The target is a DUF3006 family protein from Halobacteriales, possibly a single domain of it.

Target sequence: MIPDGRYVAVVDRIEDGLAAVIPESDDEALEELLVDPEALPQPARHADAVLDIVVADGELSEATYDAEETERRKETTQSRFDRLSKRPPKDEEDDEES

Starting nanobody, numbered sequentially along its chain: EVQLVESGGGLVQPGGSLRLSCAASGFTLRYYVVAWFRQAPGKEREFVAESFNADDTNYGASVVGRFTMSRDDSKNTVYLQMNSLRAEDTAVYYCAALDKFQADVGPVYWGQGTLVTVSS

Structure prediction before any mutation:
């Protein structure tokens, strides 16, 4: 059972009428919470949405959408992969801006 | 430890189809962003597709409309369905994974690659 408190969490998926919300602690994923999607703010009803949540008695009691962090995380992963496609991993002595 | 194994590569005629698989072990697929890359001989590695989740998939311009990436959570595997293949699709195809919870600093894990040859 997840301790009562506030967590940063991520919507992992919405399927079969349930939203899987994964709280984070010390940069680790905790066990997912399955909730009714209507318990989430409407803008956060999609996979990878970042939330600030309150857990009470092992259940999600509040959720607030963090749109800025959601976008930042997506941009971070895309940037990481873009760098991999622009610079071959072998013989990477060429580091050019243009 | 995260391990990725690609399979499904082979020789195919232009206009043909292949389905690549990337089987993961040591991680839960849903916690990772997974991408396909390819590298043809003498060329830089090219982004092919990425899947943040089952509903958020992006494609490189050279493959959009022809390739489809998907996930099977029950098998901890991602797929790349390649249709309408062309000679320029010839390359070694790699899958890569990045932990969503460590996106800033986490390592990118790579598979060994699977060769796709499109030749008449």
């Amino acid at each position: 059972m997840i301790p009562d408190g506030r967590y940063v969490a991520v919507v992992d998926r919405i399927e079969d009428g349930l939203a899987a919300v994964i709280p984070e602690s010390d940069d680790e994923a905790l066990e997912e919470l399955l909730v009714d999607p209507e318990a989430l703010p409407q803008p956060a009803r999609h996979a990878d949405a970042v939330l600030d949540i309150v857990v009470a008695d092992g259940e999600l009691s509040e959720a607030t959408y963090d749109a800025e962090e959601t976008e930042r995380r997506k941009e971070t992963t895309q940037s990481r992969f873009d760098r991999l496609s622009k610079r071959p991993p072998k013989d990477e002595e060429d580091d050019e801006e243009s | 430890e995260v391990q990725l194994v690609e399979s499904g590569g082979g020789l195919v005629q232009p206009g043909g189809s292949l389905r690549l698989s990337c089987a993961a072990s040591g991680f839960t697929l849903r916690y990772y962003v997974v991408a396909w890359f390819r590298q043809a001989p003498g060329k830089e590695r090219e982004f092919v597709a990425e899947s943040f989740n089952a509903d958020d998939t992006n494609y490189g311009a050279s493959v959009v409309g022809r390739f489809t990436m998907s996930r099977d959570d029950s098998k901890n595997t991602v797929y790349l369905q390649m249709n309408s293949l062309r000679a320029e699709d010839t390359a070694v195809y790699y899958c890569a994974a990045l932990d969503k919870f460590q996106a800033d600093v986490g390592p990118v894990y790579w598979g060994q690659g699977t060769l796709v040859t499109v030749s008449s």

All structures and binding effects here are computed rather than measured, and they may be mistaken.

Q: If the binder edits Asp56→Glu + Phe101→Leu + Asp104→Leu were the only differences from the starting design, our baseline, would predicted binding remain the same?

A: No, it would decrease. In the baseline, Asp56 in CDR2 forms a salt bridge with target Lys74, and Phe101 in CDR3 lies against target Val10, Ile22, Glu24 and Ala29. Asp104, also in CDR3, only skims the target's helical region. The candidate cannot be placed reliably on the target, so its new contacts are unknown and no single edit can be blamed.

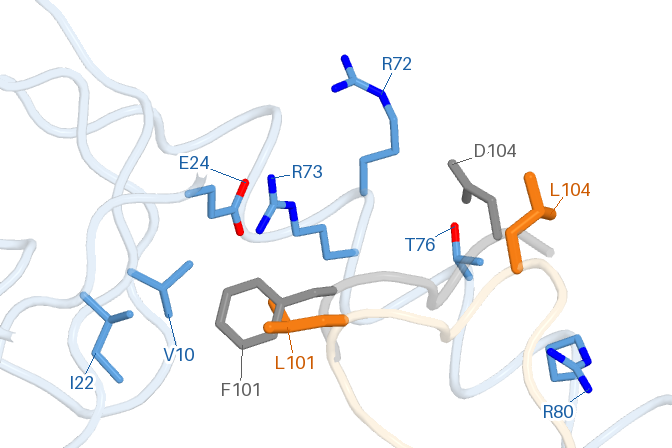
Phe101→Leu and Asp104→Leu near target Val10, Ile22, Glu24, Thr76 and Arg80, with old side chains in gray, new ones in orange and target residues in blue. Only one of the repeated predictions is pictured each time, with dashes for its possible hydrogen bonds; the text follows the consensus of the predictions, so the two can differ.

Q: Does Tyr31→Pro + Asn53→Asp + Leu98→Val improve predicted binding to the target?

A: No, it makes it worse, and the binding position becomes uncertain. Tyr31 in CDR1 normally touches target Ile22, Asn53 in CDR2 hydrogen-bonds to target Asp48, and Leu98 in CDR3 rests on target Thr77, Arg80 and Phe81. Each edit carries a plausible cost: proline constrains the backbone, aspartate could repel target Asp48, and valine has less reach than leucine.

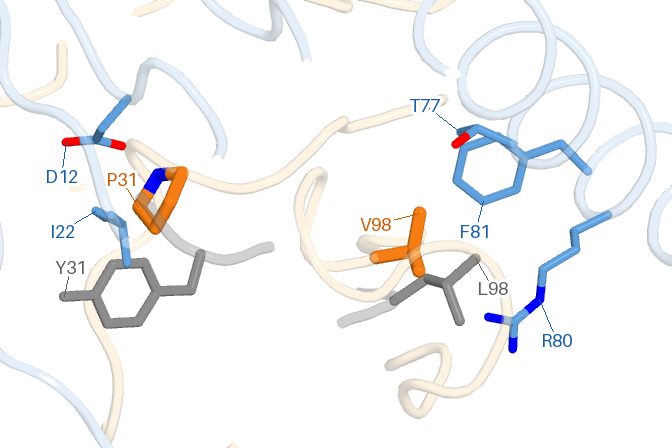
Leu98→Val and Tyr31→Pro with target Asp12, Ile22, Thr77, Arg80 and Phe81.

Q: Rank Pro107→Glu against the baseline: which is predicted to bind more strongly?

A: Neither; they look equivalent. This CDR3 position makes no lasting contact with the target as either proline or glutamate, which probably explains its tolerance. Binder Phe52 and Lys100 settle against target Asp48 without an evident net gain, and the baseline stays.

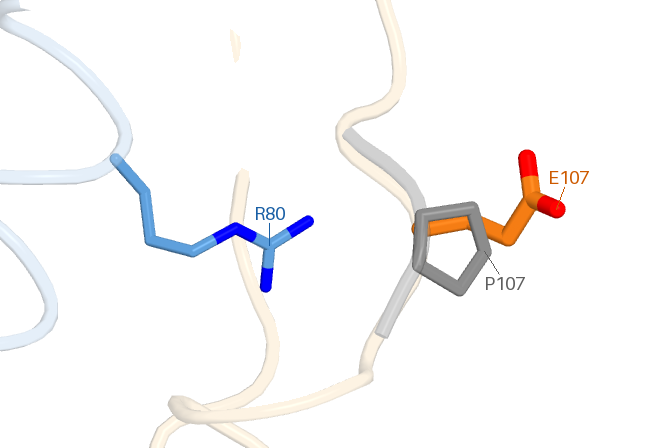
Pro107→Glu with target Arg80.

Q: Choose one label for the predicted effect of Tyr31→Arg + Phe52→Lys + Gln102→Tyr: beneficial, detrimental, or neutral.

A: Detrimental, and no dependable complex emerges. Tyr31 had touched target Ile22, while Gln102 in CDR3 had only brushed target Asp27 and Arg80. Phe52 in CDR2 had covered target Lys74, Thr77 and Gln78, so lysine there removes a broad ring and could bring positive charges together. That is a reasonable suspect, though the edits are not separated.

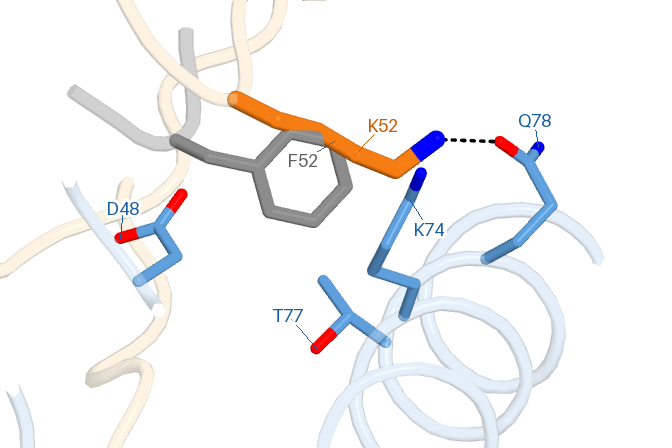
Phe52→Lys with target Asp48, Lys74, Thr77 and Gln78.

Q: Is predicted binding enhanced by the Ala35→Leu + Ala96→Met + Gly106→Phe candidate?

A: No, diminished. In the baseline, Ala35 in CDR1 sits against target Phe81, Ala96 in CDR3 grazes the same ring, and the backbone of Gly106 in CDR3 hydrogen-bonds to target Arg80. All three edits add bulk, which may crowd the target helix, but the modelled placement is too uncertain to show a clash.

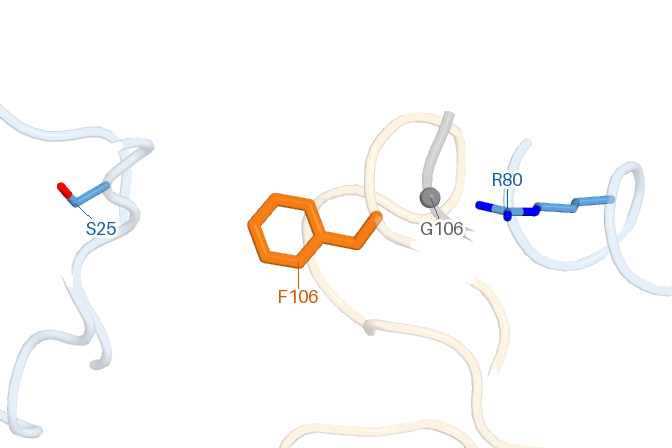
Gly106→Phe with target Ser25 and Arg80.

Q: If Tyr31→Glu were the only difference from the baseline, would predicted binding remain the same?

A: Yes, roughly. Tyrosine's contact with target Ile22 disappears, and glutamate finds no regular partner. Small shifts follow elsewhere, with binder Ala103 reaching target Thr76 and binder Phe101 leaving target Ala29. The ring at position 31 seems dispensable, but the edit is not kept.

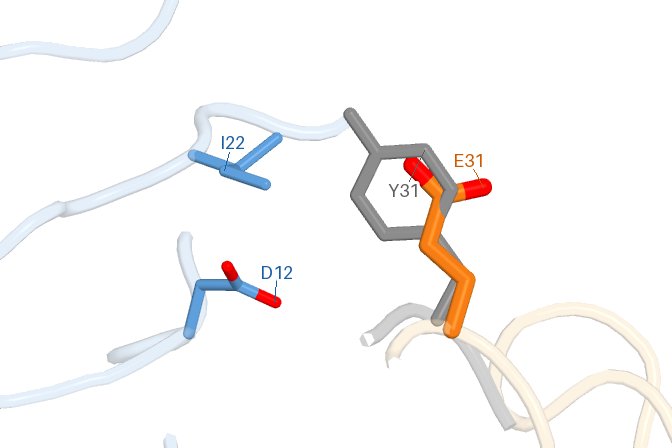
Tyr31→Glu with target Asp12 and Ile22.

Q: Does Arg30→Asn improve predicted binding?

A: No, it makes it worse, and the candidate has no convincing position on the target. Arg30 in CDR1 forms a salt bridge with Asp12 on a target strand, despite the like charge of target Arg13 nearby. Asparagine is shorter and uncharged, so this lone edit suggests that the bridge is worth more than the repulsion costs.

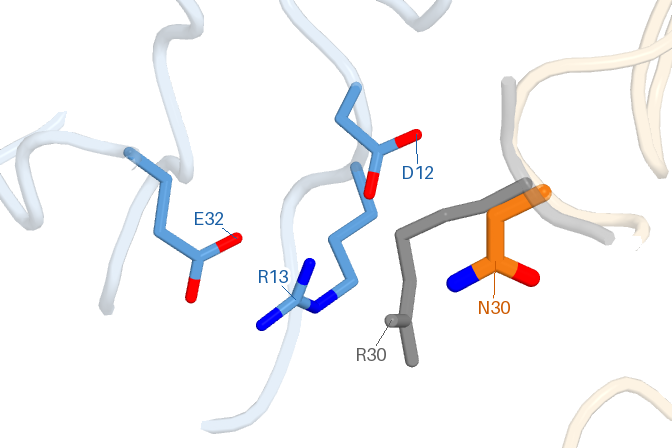
Arg30→Asn with target Asp12, Arg13 and Glu32.

Q: Rank Glu50→Asp against the baseline: which is expected to bind more strongly?

A: Neither; they come out about level. Glu50 in CDR2 only grazes target Gln78 and Phe81, while the shorter aspartate rests against Phe81. The backbone of binder Phe47 also gains a hydrogen bond to target Ser85. Added contacts do not always bring a predicted gain, and Glu50 stays.

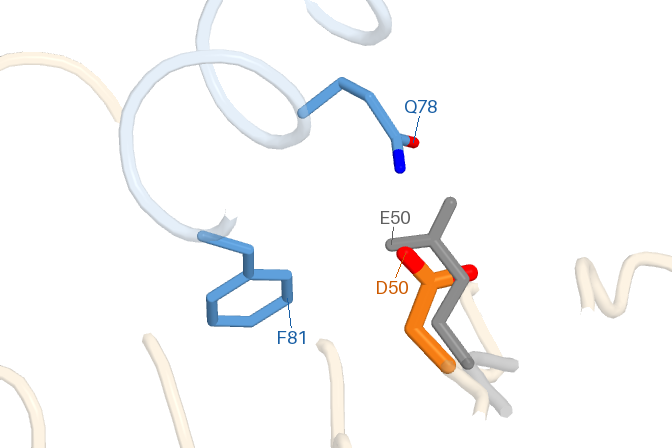
Glu50→Asp with target Gln78 and Phe81.

Q: Which label fits the predicted effect of Tyr31→Pro + Asn53→Val + Phe101→Tyr: beneficial, detrimental, or neutral?

A: Detrimental, with the arrangement of the complex left unresolved. Valine's side chain cannot make Asn53's hydrogen bond to target Asp48. Proline may distort CDR1 near target Ile22, and tyrosine adds a hydroxyl where Phe101 meets the partly nonpolar patch around target Val10. Any of these could contribute.

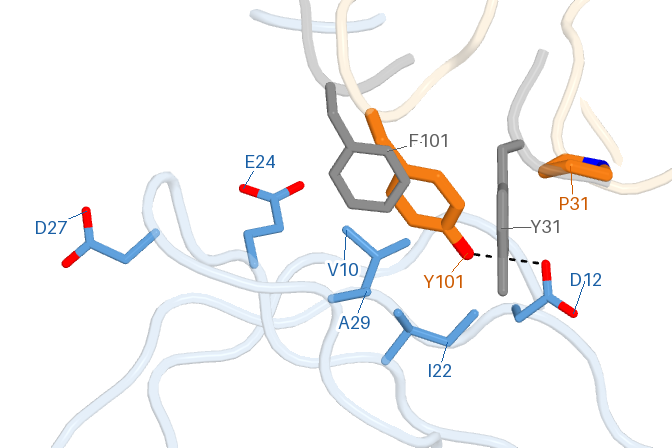
Phe101→Tyr and Tyr31→Pro with target Val10, Asp12, Ile22, Glu24 and Ala29.

Q: Is predicted binding enhanced by Phe52→Asn + Asn53→Lys + Val105→Ile?

A: No, diminished, and the model cannot settle on a placement. Val105 in CDR3 has only a glancing contact with target Arg80, so the CDR2 edits are likelier causes. They remove both the ring lying against target Lys74, Thr77 and Gln78 and the amide bonded to target Asp48. Offering that aspartate a lysine is not enough in this combination.

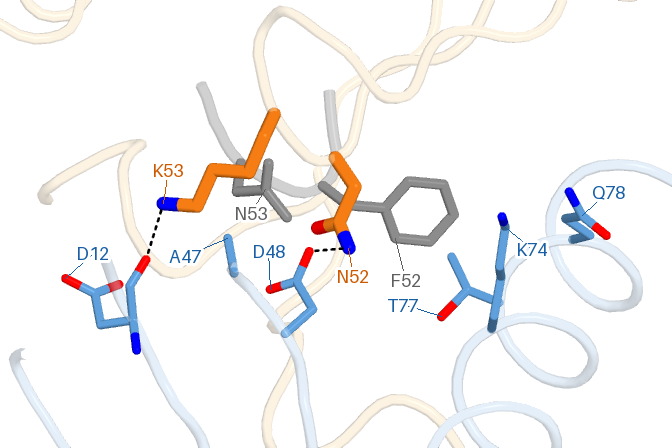
Asn53→Lys and Phe52→Asn with target Ala47, Asp48, Lys74, Thr77 and Gln78.

Q: If Ala103→Val were the only difference from the baseline, would predicted binding remain the same?

A: No, it would increase greatly. Ala103 in CDR3 holds target Arg80 through a backbone hydrogen bond. Valine keeps that bond and adds contact with target Arg73 and Thr76, suggesting that its branched side chain fills spare room along the helix. Next door, binder Gln102 now touches target Asp27 and hydrogen-bonds to its backbone. This candidate becomes the baseline.

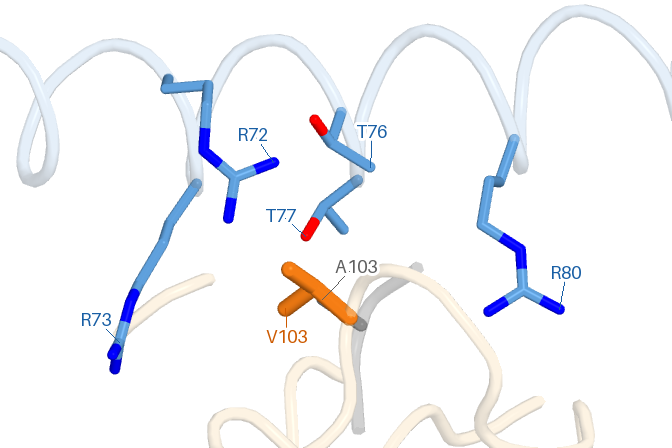
Ala103→Val with target Arg73, Thr76, Thr77 and Arg80.

Q: Does Gln102→Arg improve predicted binding?

A: No, it is roughly neutral. Arginine still lies against target Asp27 but loses glutamine's hydrogen bond to that residue's backbone. Although the charges are opposite, no salt bridge appears. The lost bond seems to matter little, and Gln102 is retained.

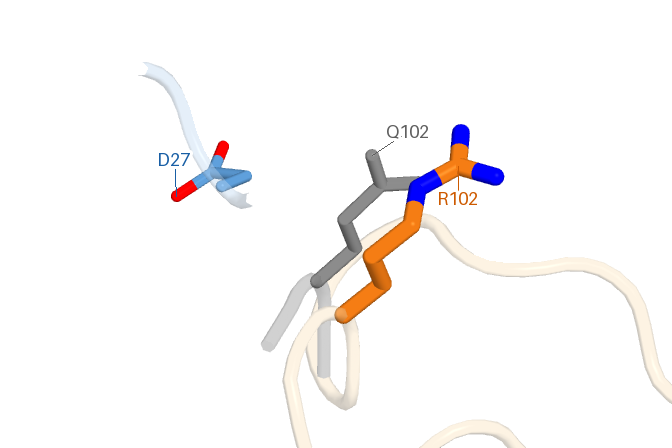
Gln102→Arg with target Asp27.

Q: Rank Val33→Ala against the baseline: which is predicted to bind more strongly?

A: The candidate appears stronger and becomes the baseline. Val33 in CDR1 touches target Thr77 and Phe81, while alanine keeps only Phe81. Binder Gln102 also stops resting on target Asp27. These losses do not explain the gain, though a smaller side chain may let the helix sit more comfortably.

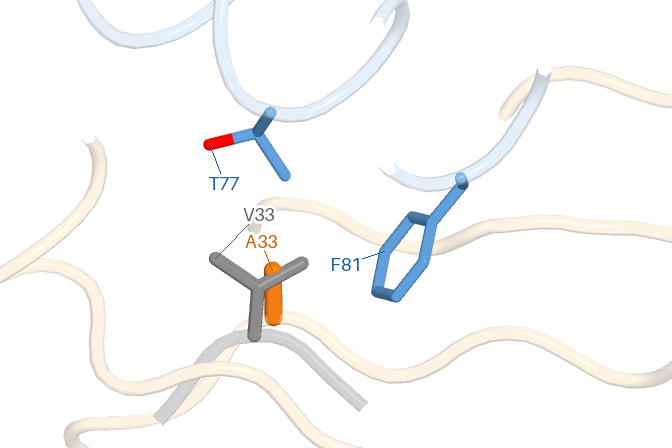
Val33→Ala with target Thr77 and Phe81.

Q: Choose one label for the computed effect of Tyr31→Arg + Phe52→Tyr + Phe101→Glu: beneficial, detrimental, or neutral.

A: Beneficial, and all three edits enter the baseline. Tyr52 preserves the contacts that Phe52 has by now with target Asp48, Arg73, Lys74 and Thr77. Arg31 only skims target Asp12, whereas Tyr31 lay against it and target Ile22. Glu101 gives up target Val10, Ile22 and Ala29 and remains beside the like-charged target Glu24.

The contacts offer no clear reason for the gain, and no edit can take the credit alone. They do suggest that the nonpolar patch is optional here. Arg31 also appeared in the weaker candidate carrying Lys52, a reminder that a combination's result need not apply to each member.

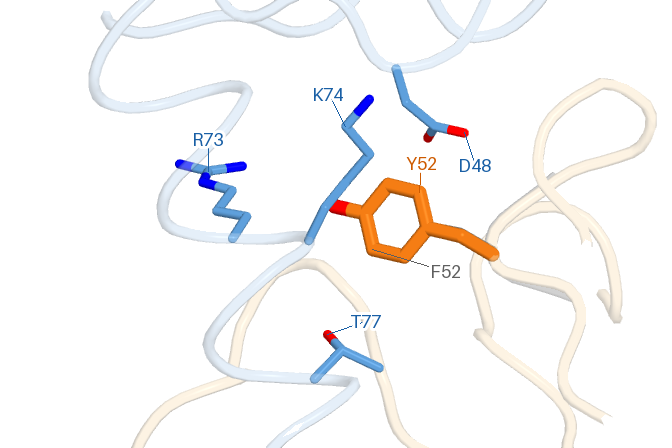
Phe52→Tyr with target Asp48, Arg73, Lys74 and Thr77.

Q: Is predicted binding enhanced by the Leu98→His candidate?

A: No, diminished. Leu98 fits against target Thr77, Arg80 and Phe81. Histidine keeps the latter two and adds a hydrogen bond to Arg80, but loses Thr77. A flexible nonpolar side chain probably suits this spot better than a flat polar ring, even one that finds a bonding partner.

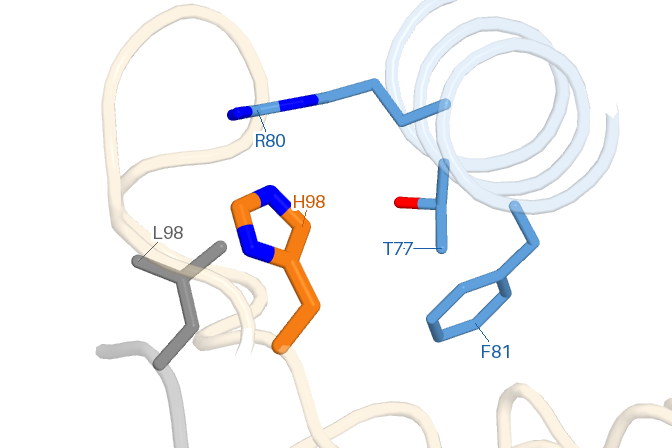
Leu98→His with target Thr77, Arg80 and Phe81.

Q: If Asn58→Ser + Lys100→Trp + Gly106→Tyr were the only differences from the baseline, would predicted binding remain the same?

A: No, it would fall sharply, leaving no trustworthy model of the complex. Asn58 in CDR2 is only marginally in touch with target Gln78. Lys100 in CDR3, however, forms a salt bridge with target Asp48 that tryptophan cannot make. Tyrosine also puts a ring where Gly106's backbone bonds to target Arg80. Lost charge pairing and crowding are both plausible causes.

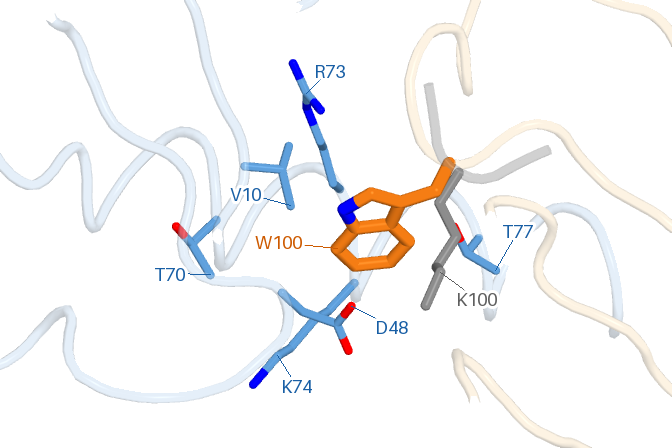
Lys100→Trp with target Val10, Asp48, Arg73, Lys74 and Thr77.

Q: Does Asp104→Pro improve predicted binding?

A: No, it makes it worse. Though peripheral in the starting design, Asp104 forms a salt bridge with target Arg72 in this baseline. Proline loses it and merely brushes target Thr76 and Arg80. The missing charge is the likely cost, and proline may also constrain the loop beside binder Val103.

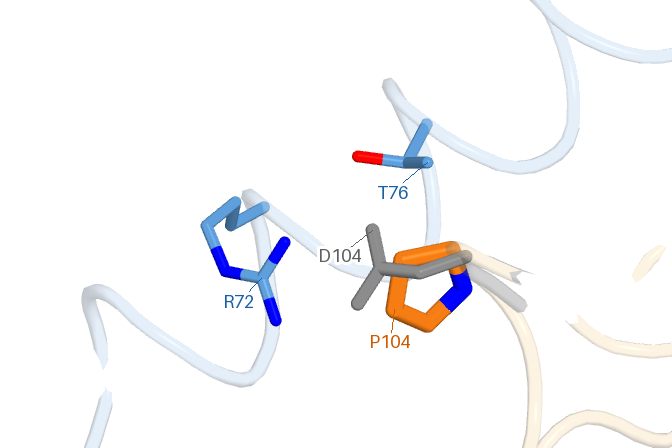
Asp104→Pro with target Arg72 and Thr76.

Q: Rank Asn53→His against the baseline: which is expected to bind more strongly?

A: The baseline. Asn53 hydrogen-bonds to target Asp48 and to the backbone of target Ala47. Histidine still touches Asp48 but makes neither bond. The small neutral amide seems to have the right geometry, which agrees with the weaker combinations that put aspartate, valine or lysine here.

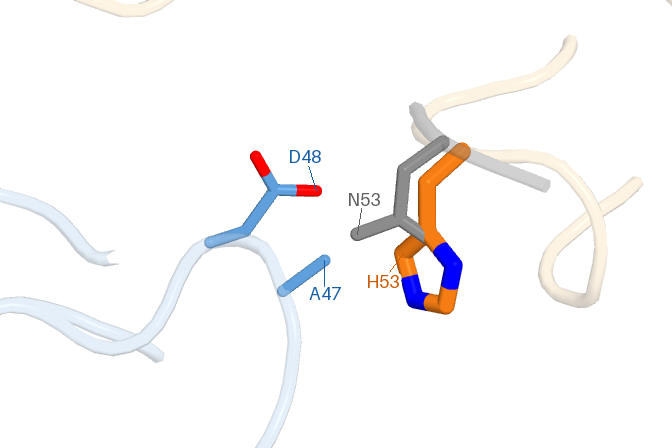
Asn53→His with target Ala47 and Asp48.

Q: Which label fits the predicted effect of Arg30→Gln + Tyr52→Glu + Val108→Thr: beneficial, detrimental, or neutral?

A: Detrimental by a wide margin, with no reliable placement. Glutamine cannot keep Arg30's salt bridge to target Asp12, echoing the earlier asparagine edit. Glutamate replaces the ring at position 52 with a negative charge that could repel target Asp48. Threonine adds polarity where Val108 in CDR3 meets target Leu84. How the loss divides among them is unknown.

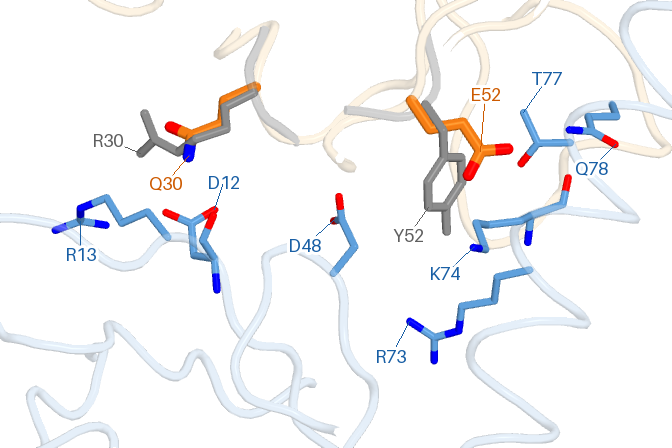
Tyr52→Glu and Arg30→Gln, laid onto the baseline's pose, with target Asp12, Arg13, Asp48, Arg73, Lys74 and Thr77.

The best design overall carries Tyr31→Arg + Val33→Ala + Phe52→Tyr + Phe101→Glu + Ala103→Val. It is predicted to bind far better than the starting nanobody, and its interface is modelled with confidence.

Final sequence: EVQLVESGGGLVQPGGSLRLSCAASGFTLRRYAVAWFRQAPGKEREFVAESYNADDTNYGASVVGRFTMSRDDSKNTVYLQMNSLRAEDTAVYYCAALDKEQVDVGPVYWGQGTLVTVSS

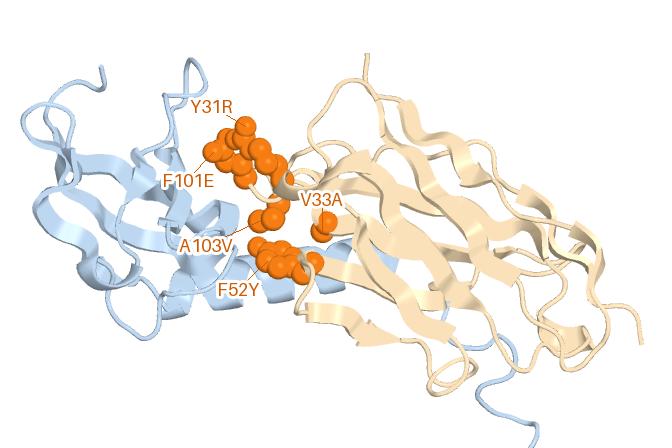
The whole final complex, with the target in pale blue, the binder in pale orange and the side chains that differ from the start as orange spheres.

The predictions favor a close, largely nonpolar fit along the target's helical stretch from Arg73 to Leu84. On the binder, Val103 against target Arg73 and Thr76 gives the largest gain. Ala33, Ala35, Leu98 and framework Phe37 surround target Phe81, while Phe37, Val108 and framework Trp110 cover target Leu84. The backbones of binder Val103 and Gly106 hold target Arg80. An aromatic ring at binder position 52 is present in every candidate that matches or beats its baseline.

Around this core, the predictions favor specific polar partners: binder Arg30 for target Asp12, Asn53 for target Ala47 and Asp48, and Asp104 for target Arg72, each supported by a single edit. Salt bridges from binder Lys100 to target Asp48, Asp56 to target Lys74, and framework Glu44 to target Lys86 also appear in the final model, though none is tested alone. Binder positions 31, 102 and 107 look tolerant, and position 50 accepts either acid.

The predictions argue against removing the charge at binder position 30, putting proline at 104, or placing histidine at 53 or 98. They also lean toward keeping position 33 small. With less certainty, because the evidence comes from combined edits, they discourage added bulk at 35, 96 and 106, and the loss of the ring at 52 or the lysine at 100.